# Nanobody mutations at the interface with a DUF2141 protein

The target is the DUF2141 domain-containing protein from Anatilimnocola aggregata.

Target sequence: MVLVLCAGCGTSLVKVEGEILLDGKPLPGASVMFVPQAGGRPASGKSDVASKFHLTTTNPNDGVAPGQYSISVVALDEKKIKPVAKGDPQLSESELYPSLIPARYNSFNTSGLNADVSAEQPRVKLELNSAP

Starting nanobody: EVQLQASGGGLVQAGGSLRLSCAASRSLSFIFETGWYRQAPGKQRELVASIFSNGTTDYPDSVKGRFAISRDNAENTVYLQMNSLKPEDTAVYYCNTTFMGGDQFWGQGTQVTVSS

This is the structural model for those sequences.
Amino acid sequence: MVLVLCAGCGTSLVKVEGEILLDGKPLPGASVMFVPQAGGRPASGKSDVASKFHLTTTNPNDGVAPGQYSISVVALDEKKIKPVAKGDPQLSESELYPSLIPARYNSFNTSGLNADVSAEQPRVKLELNSAP
Amino acid sequence: EVQLQASGGGLVQAGGSLRLSCAASRSLSFIFETGWYRQAPGKQRELVASIFSNGTTDYPDSVKGRFAISRDNAENTVYLQMNSLKPEDTAVYYCNTTFMGGDQFWGQGTQVTVSS
Repeated sequence: MVLVLCAGCGTSLVKVEGEILLDGKPLPGASVMFVPQAGGRPASGKSDVASKFHLTTTNPNDGVAPGQYSISVVALDEKKIKPVAKGDPQLSESELYPSLIPARYNSFNTSGLNADVSAEQPRVKLELNSAP
Repeated sequence: EVQLQASGGGLVQAGGSLRLSCAASRSLSFIFETGWYRQAPGKQRELVASIFSNGTTDYPDSVKGRFAISRDNAENTVYLQMNSLKPEDTAVYYCNTTFMGGDQFWGQGTQVTVSS
């Protein structure tokens, strides 16, 4: 018999094949967080120069458990990050962390981004809009 | 830059309790995880508690049920409650915050010594 018994068959992580776009264009260097809607450890990833990402839950690029996820994205404009004195209270968050995307995407509660991840559908495409 | 201040260490008898604090100098944005680590002399640093941005906590078996991590956003502080302490819990304890994108910031260590 050639059946391979794997510990956790049916609980195997899905190697998500992610892509992220802003207004239909690649968004490289964006950090993503996938928060399981059922609770548990979030996963993280960062888009490459081709705007593709993979996800890490426990070990690098191990993927995520199948299920439904709420997603947040952070894409800082690193060219505009100001070197400021530590603890300077006059700077707002948007001045400390200039963003390439609307702030609503920065929280999994406000982003409106979701994904249903399964072994049959490992591809996730995040289409962000710069409009408010 | 952000400063993390770990405090609350000390000497305690086995079976006792301590609460460690990790205070940030200001509110932190884009946190993925805050964790407590410990390092005993001659040993590798090990994670003993995590709290993720969605509130999920995680512990290795060696401390599960004895340690509890929590977060107070109003005080920009993460706590580690350590109960039923054992001599093998003796170590320097450190806090660490990992941001989305992978950057990490470490606090200064605080010594915990558990006498038998």

All structures are predicted, and every outcome comes from comparing computed interfaces, not from measurement.

## CDR2 and its neighbouring loops

The first step changes F to Q at position 52 and D to Y at position 58, both in the binder's CDR2 (numbered sequentially). F52 rests against target R41 and P42, and D58 forms a salt bridge with that arginine. Were the binder to take on both mutations, the predicted result would be a large loss of binding. No reliable pose emerges, and the cost of losing the ring cannot be separated from that of losing the charge.

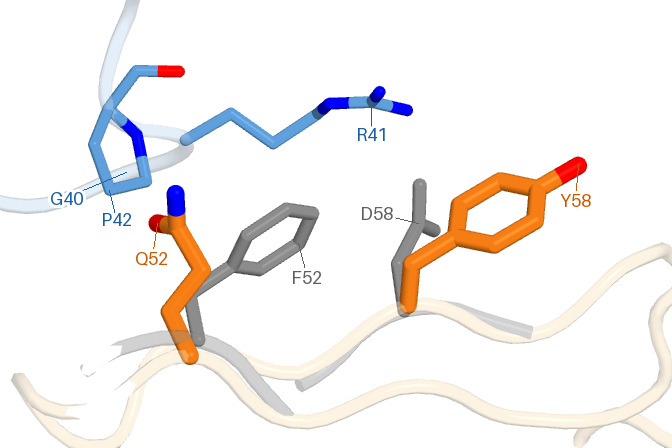
F to Q at 52 and D to Y at 58 on the parent's pose, with old side chains gray, new ones orange and target G40, R41 and P42 blue. Only one of the repeated predictions is pictured each time, with dashes for its possible hydrogen bonds; the text goes by what most predictions agree on, which may be fewer bonds.

Next, S to I at position 53 enlarges a CDR2 residue touching target M33. The computed verdict is essentially unchanged binding, and the parent stays. Isoleucine keeps that contact and reaches target F108, but binder N54 loses its own contact with that ring, so the changes may cancel.

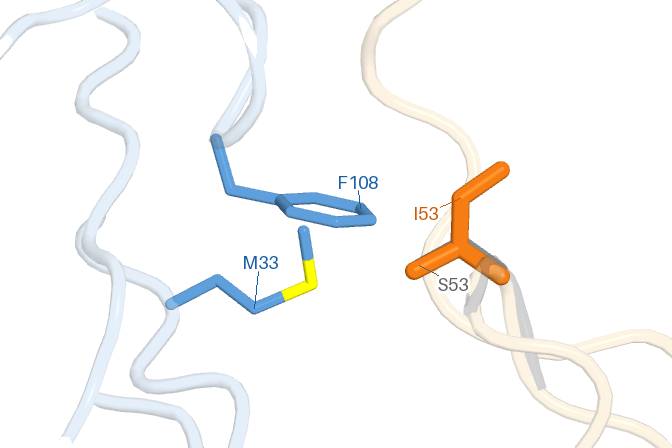
S to I at 53, with target M33 and F108.

N to D at position 54 alters a CDR2 residue that contacts target V35, P42 and F108 and hydrogen-bonds to the G40 backbone. This variant shows a large loss of predicted affinity and cannot be placed reliably. Aspartate lacks the amide's hydrogen-bond donor, and its charge probably suits these nonpolar neighbours poorly.

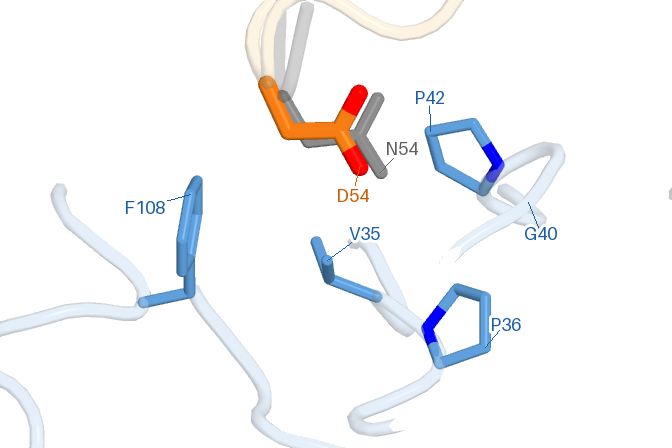
N to D at 54 on the parent's pose, with target V35, G40, P42 and F108.

The same mutation is then paired with T to S at position 56, where threonine touches target G40 and hydrogen-bonds to its backbone. With both, the binder would be expected to bind far more weakly. The pose is uncertain, and the aspartate alone could account for the loss.

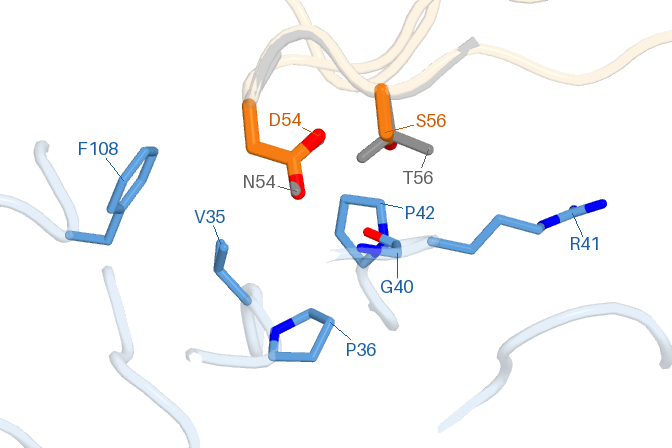
N to D at 54 and T to S at 56 on the parent's pose, with target V35, G40, P42 and F108.

Another step combines R to Y at position 26, a CDR1 residue hydrogen-bonded to target Y97, with N to L at position 54, beside target G40. The verdict is sharply reduced binding in the model, with no dependable pose. Leucine also lacks a side-chain donor, which may matter, although neither mutation is isolated.

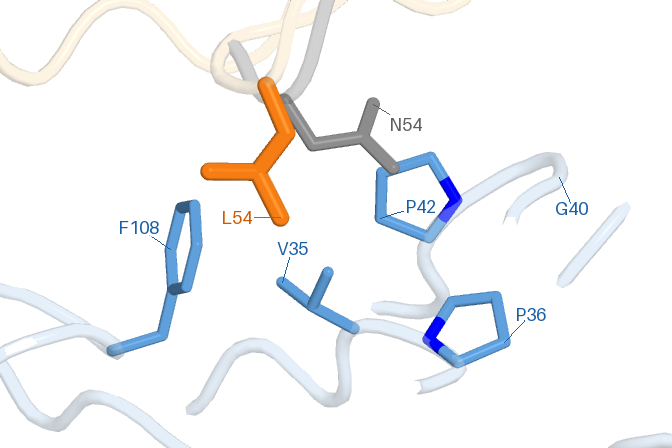
N to L at 54 on the parent's pose, with target V35, G40, P42 and F108.

S to D at position 53 replaces the serine lying against target M33. Predicted affinity falls steeply. No trustworthy complex forms, plausibly because a carboxylate is costly to strip of water beside methionine.

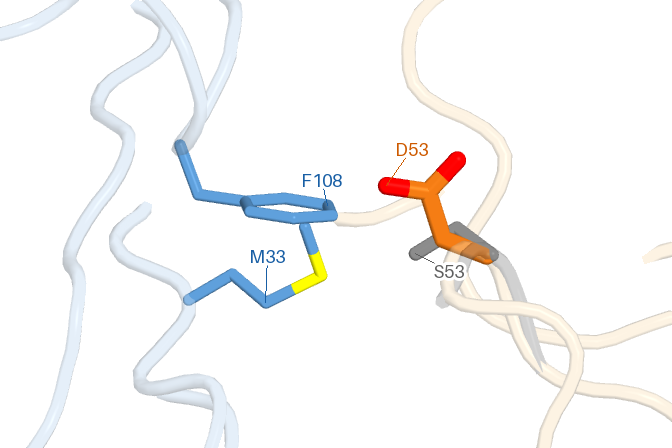
S to D at 53 on the parent's pose, with target M33 and F108.

## CDR3 position 101 and CDR2 positions 52 and 53

In CDR3, G to T at position 101 adds a side chain where the binder's backbone hydrogen-bonds to target S31. Adopting it would improve predicted binding, and this variant becomes the parent. Threonine trades that bond for contact with target L76, probably a good match for its methyl group. CDR1 also adjusts: binder R26 exchanges target Y97 for L96 and the L91 backbone, and binder L28 meets target E93.

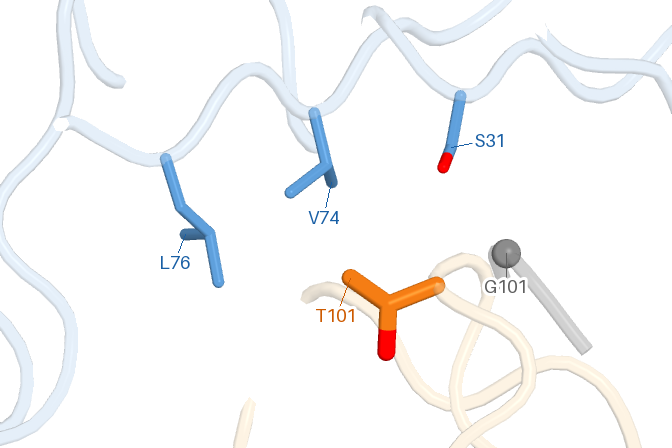
G to T at 101, with target S31, V74 and L76.

F to K at position 52 replaces the ring beside target R41 and P42. The modelled verdict is greatly reduced binding, without a credible pose. Lysine likely both forfeits flat packing and repels the arginine.

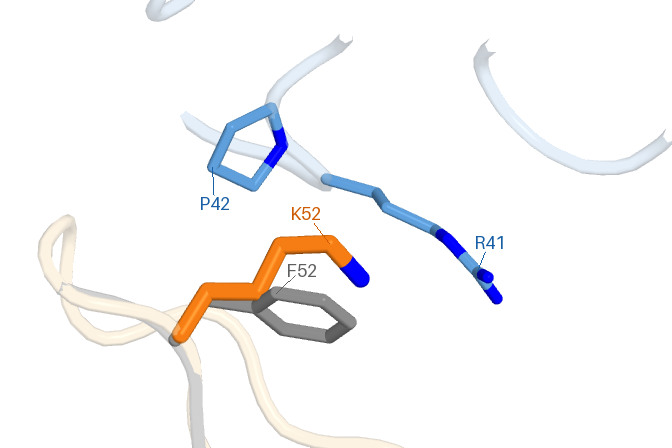
F to K at 52 on the parent's pose, with target R41 and P42.

T to S at position 101 removes a methyl group from the residue contacting target L76. The variant loses predicted affinity, so threonine stays. Serine only grazes target S31 and K46, and the contacts recently gained by binder R26 and L28 disappear, suggesting that a hydroxyl alone is insufficient.

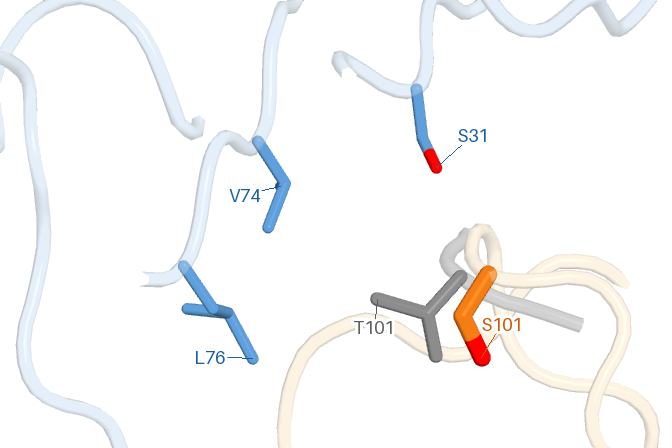
T to S at 101, with target S31, V74 and L76.

F to Y at position 52 adds a hydroxyl to the ring against target R41 and P42. Were the binder to carry it, computed binding would hardly change, and phenylalanine is retained. Tyrosine keeps both contacts and hydrogen-bonds to the arginine, so the ring appears to supply most of the benefit.

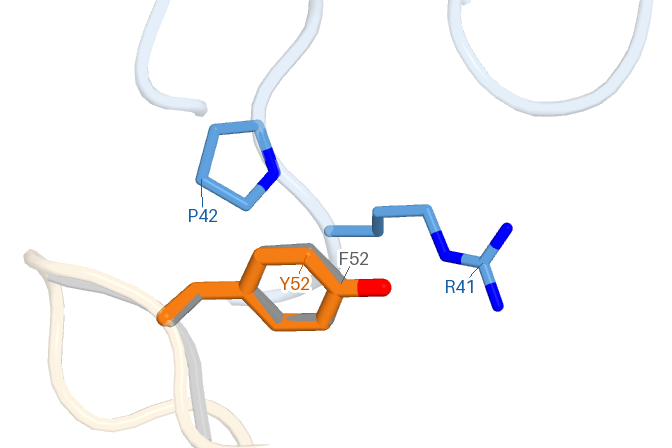
F to Y at 52, with target R41 and P42.

S to R at position 53 puts a long, positive side chain in place of the serine beside target M33. The verdict is much weaker predicted binding. Arginine forms a salt bridge with target E93, but the pose shifts and binder R26 and L28 lose contacts. The new ion pair apparently comes at the expense of the wider fit.

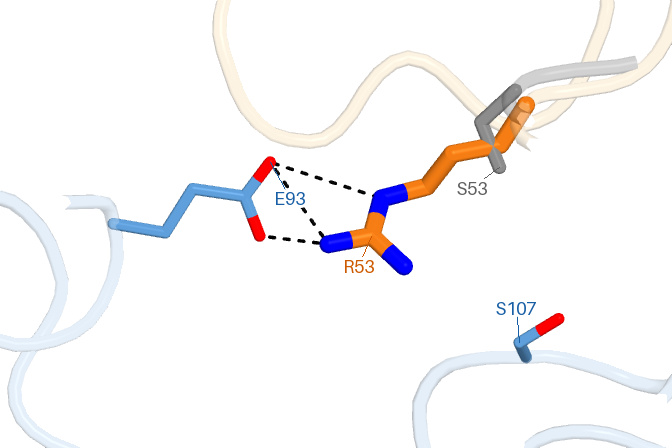
S to R at 53, with the parent overlaid on the new pose near target E93 and S107.

F to V at position 52 shrinks the side chain covering target R41 and P42. This variant suffers a large loss of modelled affinity. Valine reaches only the proline, and binder F32 and S53 also lose contacts, suggesting that hydrophobicity without reach is inadequate.

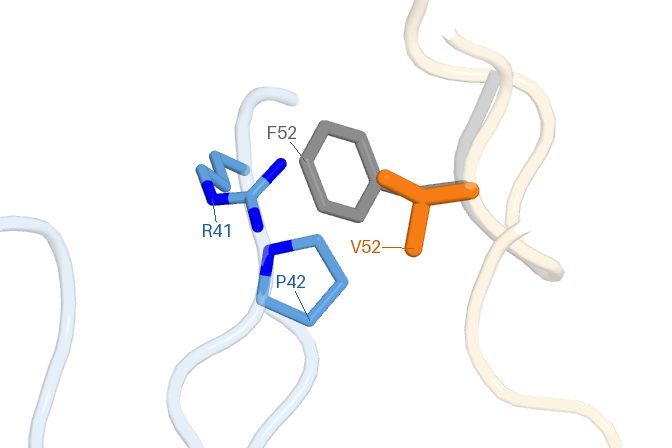
F to V at 52, with target R41 and P42.

## CDR1 and CDR3 position 100

L to D at position 28 and F to S at position 30 are made together. Both original CDR1 residues contact target E93 and Y97, and the phenylalanine also meets target V74. Taking on the pair would severely weaken predicted binding. The pose is unresolved; lost nonpolar surface and repulsion from target E93 are both plausible causes.

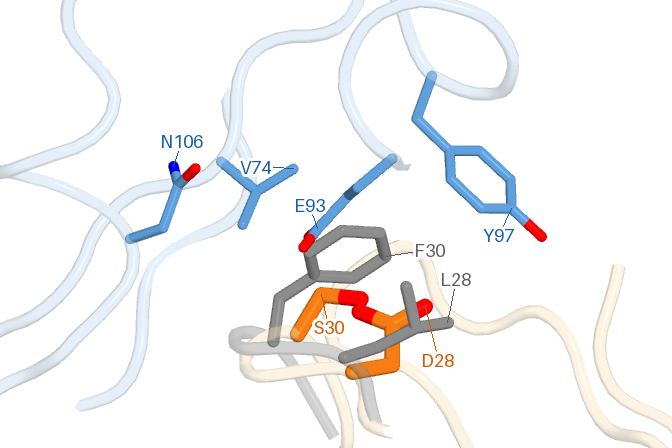
L to D at 28 and F to S at 30 on the parent's pose, with target V74, E93, Y97 and N106.

R to L at position 26 replaces a residue that hydrogen-bonds to the target's L91 backbone and leans on L96. The computed verdict is roughly unchanged binding, and the parent stays. Leucine merely brushes target Q90, L91 and L96, so the arginine's contacts seem to contribute little.

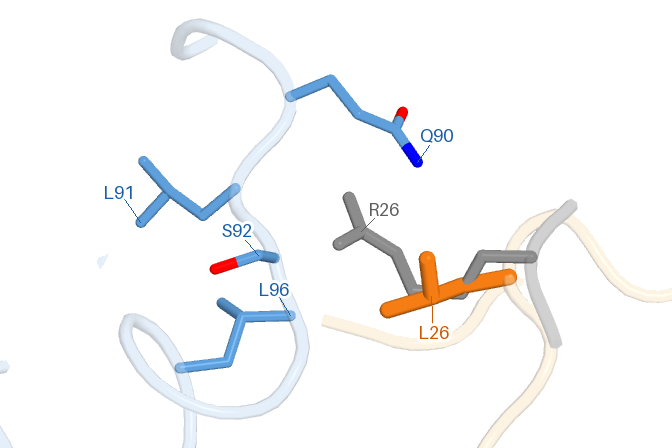
R to L at 26, with target Q90, L91, S92 and L96.

L to K at position 28 accompanies M to L at position 100. Binder L28 touches target E93 and Y97, while M100 spans two target strands, S31 to M33 and S72 to V74, with a backbone hydrogen bond to S31. The variant shows a predicted affinity loss. Lysine makes only glancing contacts, and the new leucine loses the hydrogen bond and the second strand. Either change could be responsible.

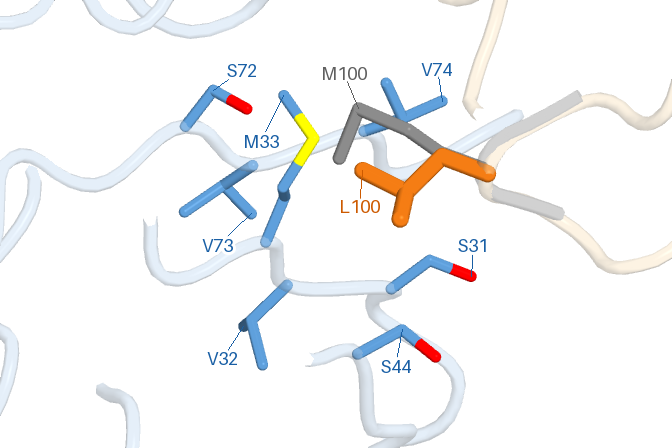
M to L at 100, with target S31 to M33 and S72 to V74.

## Around target M33 and R41

The next step makes S to A at position 53, beside target M33, and D to E at position 58, the salt-bridge partner of target R41. Were the binder to adopt both, predicted binding would improve, and they enter the parent. Each residue keeps its partner, so the contacts do not explain the gain. Alanine may suit methionine better, or glutamate may reach arginine more comfortably.

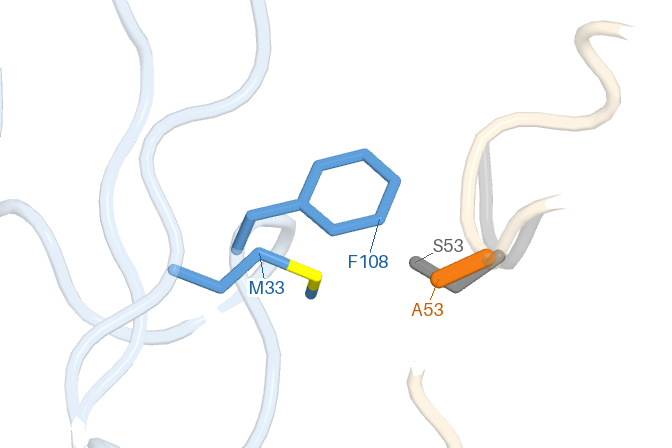
S to A at 53, with target M33 and F108.

A to W at position 53 and M to H at position 100 replace two residues touching target M33, the latter also reaching the S72 to V74 strand. The predicted verdict is greatly reduced binding, with no convincing pose. Tryptophan may be too bulky, or histidine too rigid and polar to replace methionine.

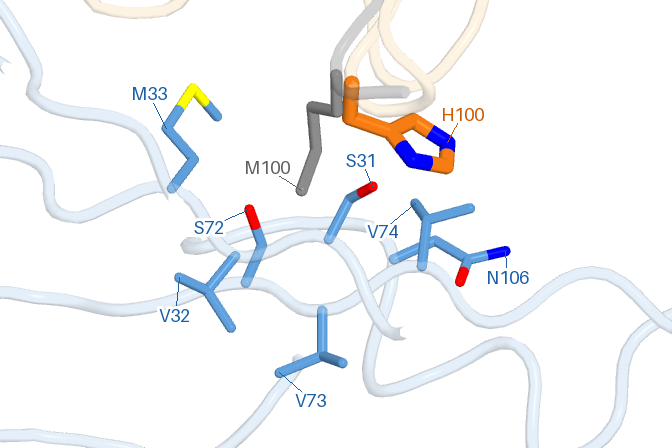
M to H at 100 on the parent's pose, with target S31 to M33 and S72 to V74.

F to V at position 52 is tested in the updated parent, where the ring still meets target R41 and P42. Predicted affinity again drops sharply. Valine retains only the proline contact, and a new salt bridge from binder E33 to target R41 apparently cannot compensate.

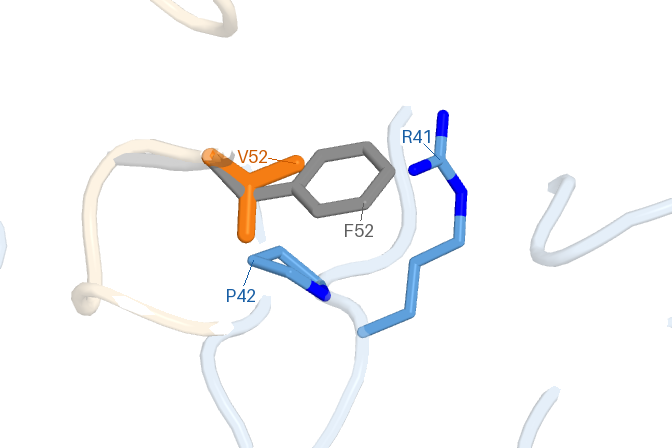
F to V at 52 in the updated parent, with target R41 and P42.

## The whole interface

The best design carries S to A at position 53, D to E at position 58 and G to T at position 101. Its interface is confidently modelled, and its predicted binding is far better than the starting nanobody's.

Final sequence: EVQLQASGGGLVQAGGSLRLSCAASRSLSFIFETGWYRQAPGKQRELVASIFANGTTEYPDSVKGRFAISRDNAENTVYLQMNSLKPEDTAVYYCNTTFMTGDQFWGQGTQVTVSS

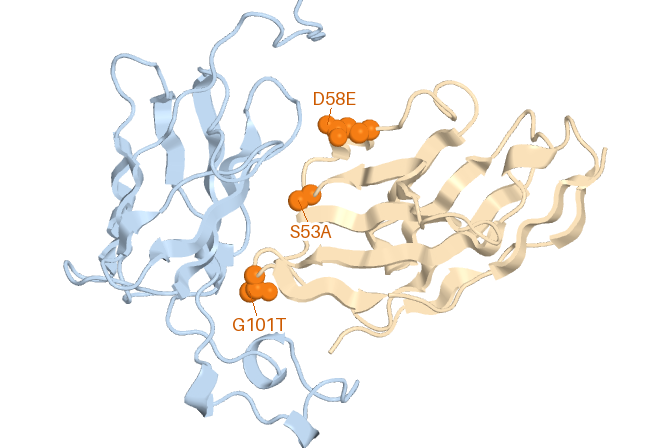
The final complex, with the target pale blue, the binder pale orange and side chains that differ from the start as orange spheres.

In CDR2, the predictions favor an aromatic ring at 52 against target R41 and P42, and asparagine at 54 beside the target's G40 backbone, which binder T56 also engages. They favor an uncharged residue at 53, with the best result coming from alanine paired with glutamate at 58. In CDR3, they favor threonine at 101 against target L76. Paired mutations suggest, less firmly, keeping methionine at 100 across the target's strands and nonpolar residues at 28 and 30 against target Y97, whereas position 26 accepts either arginine or leucine.

The changes to avoid are removing the ring at 52, placing either charge at 53 and replacing the amide at 54. In these models, an added hydrogen bond or salt bridge is no guarantee of a gain, especially when existing packing is lost.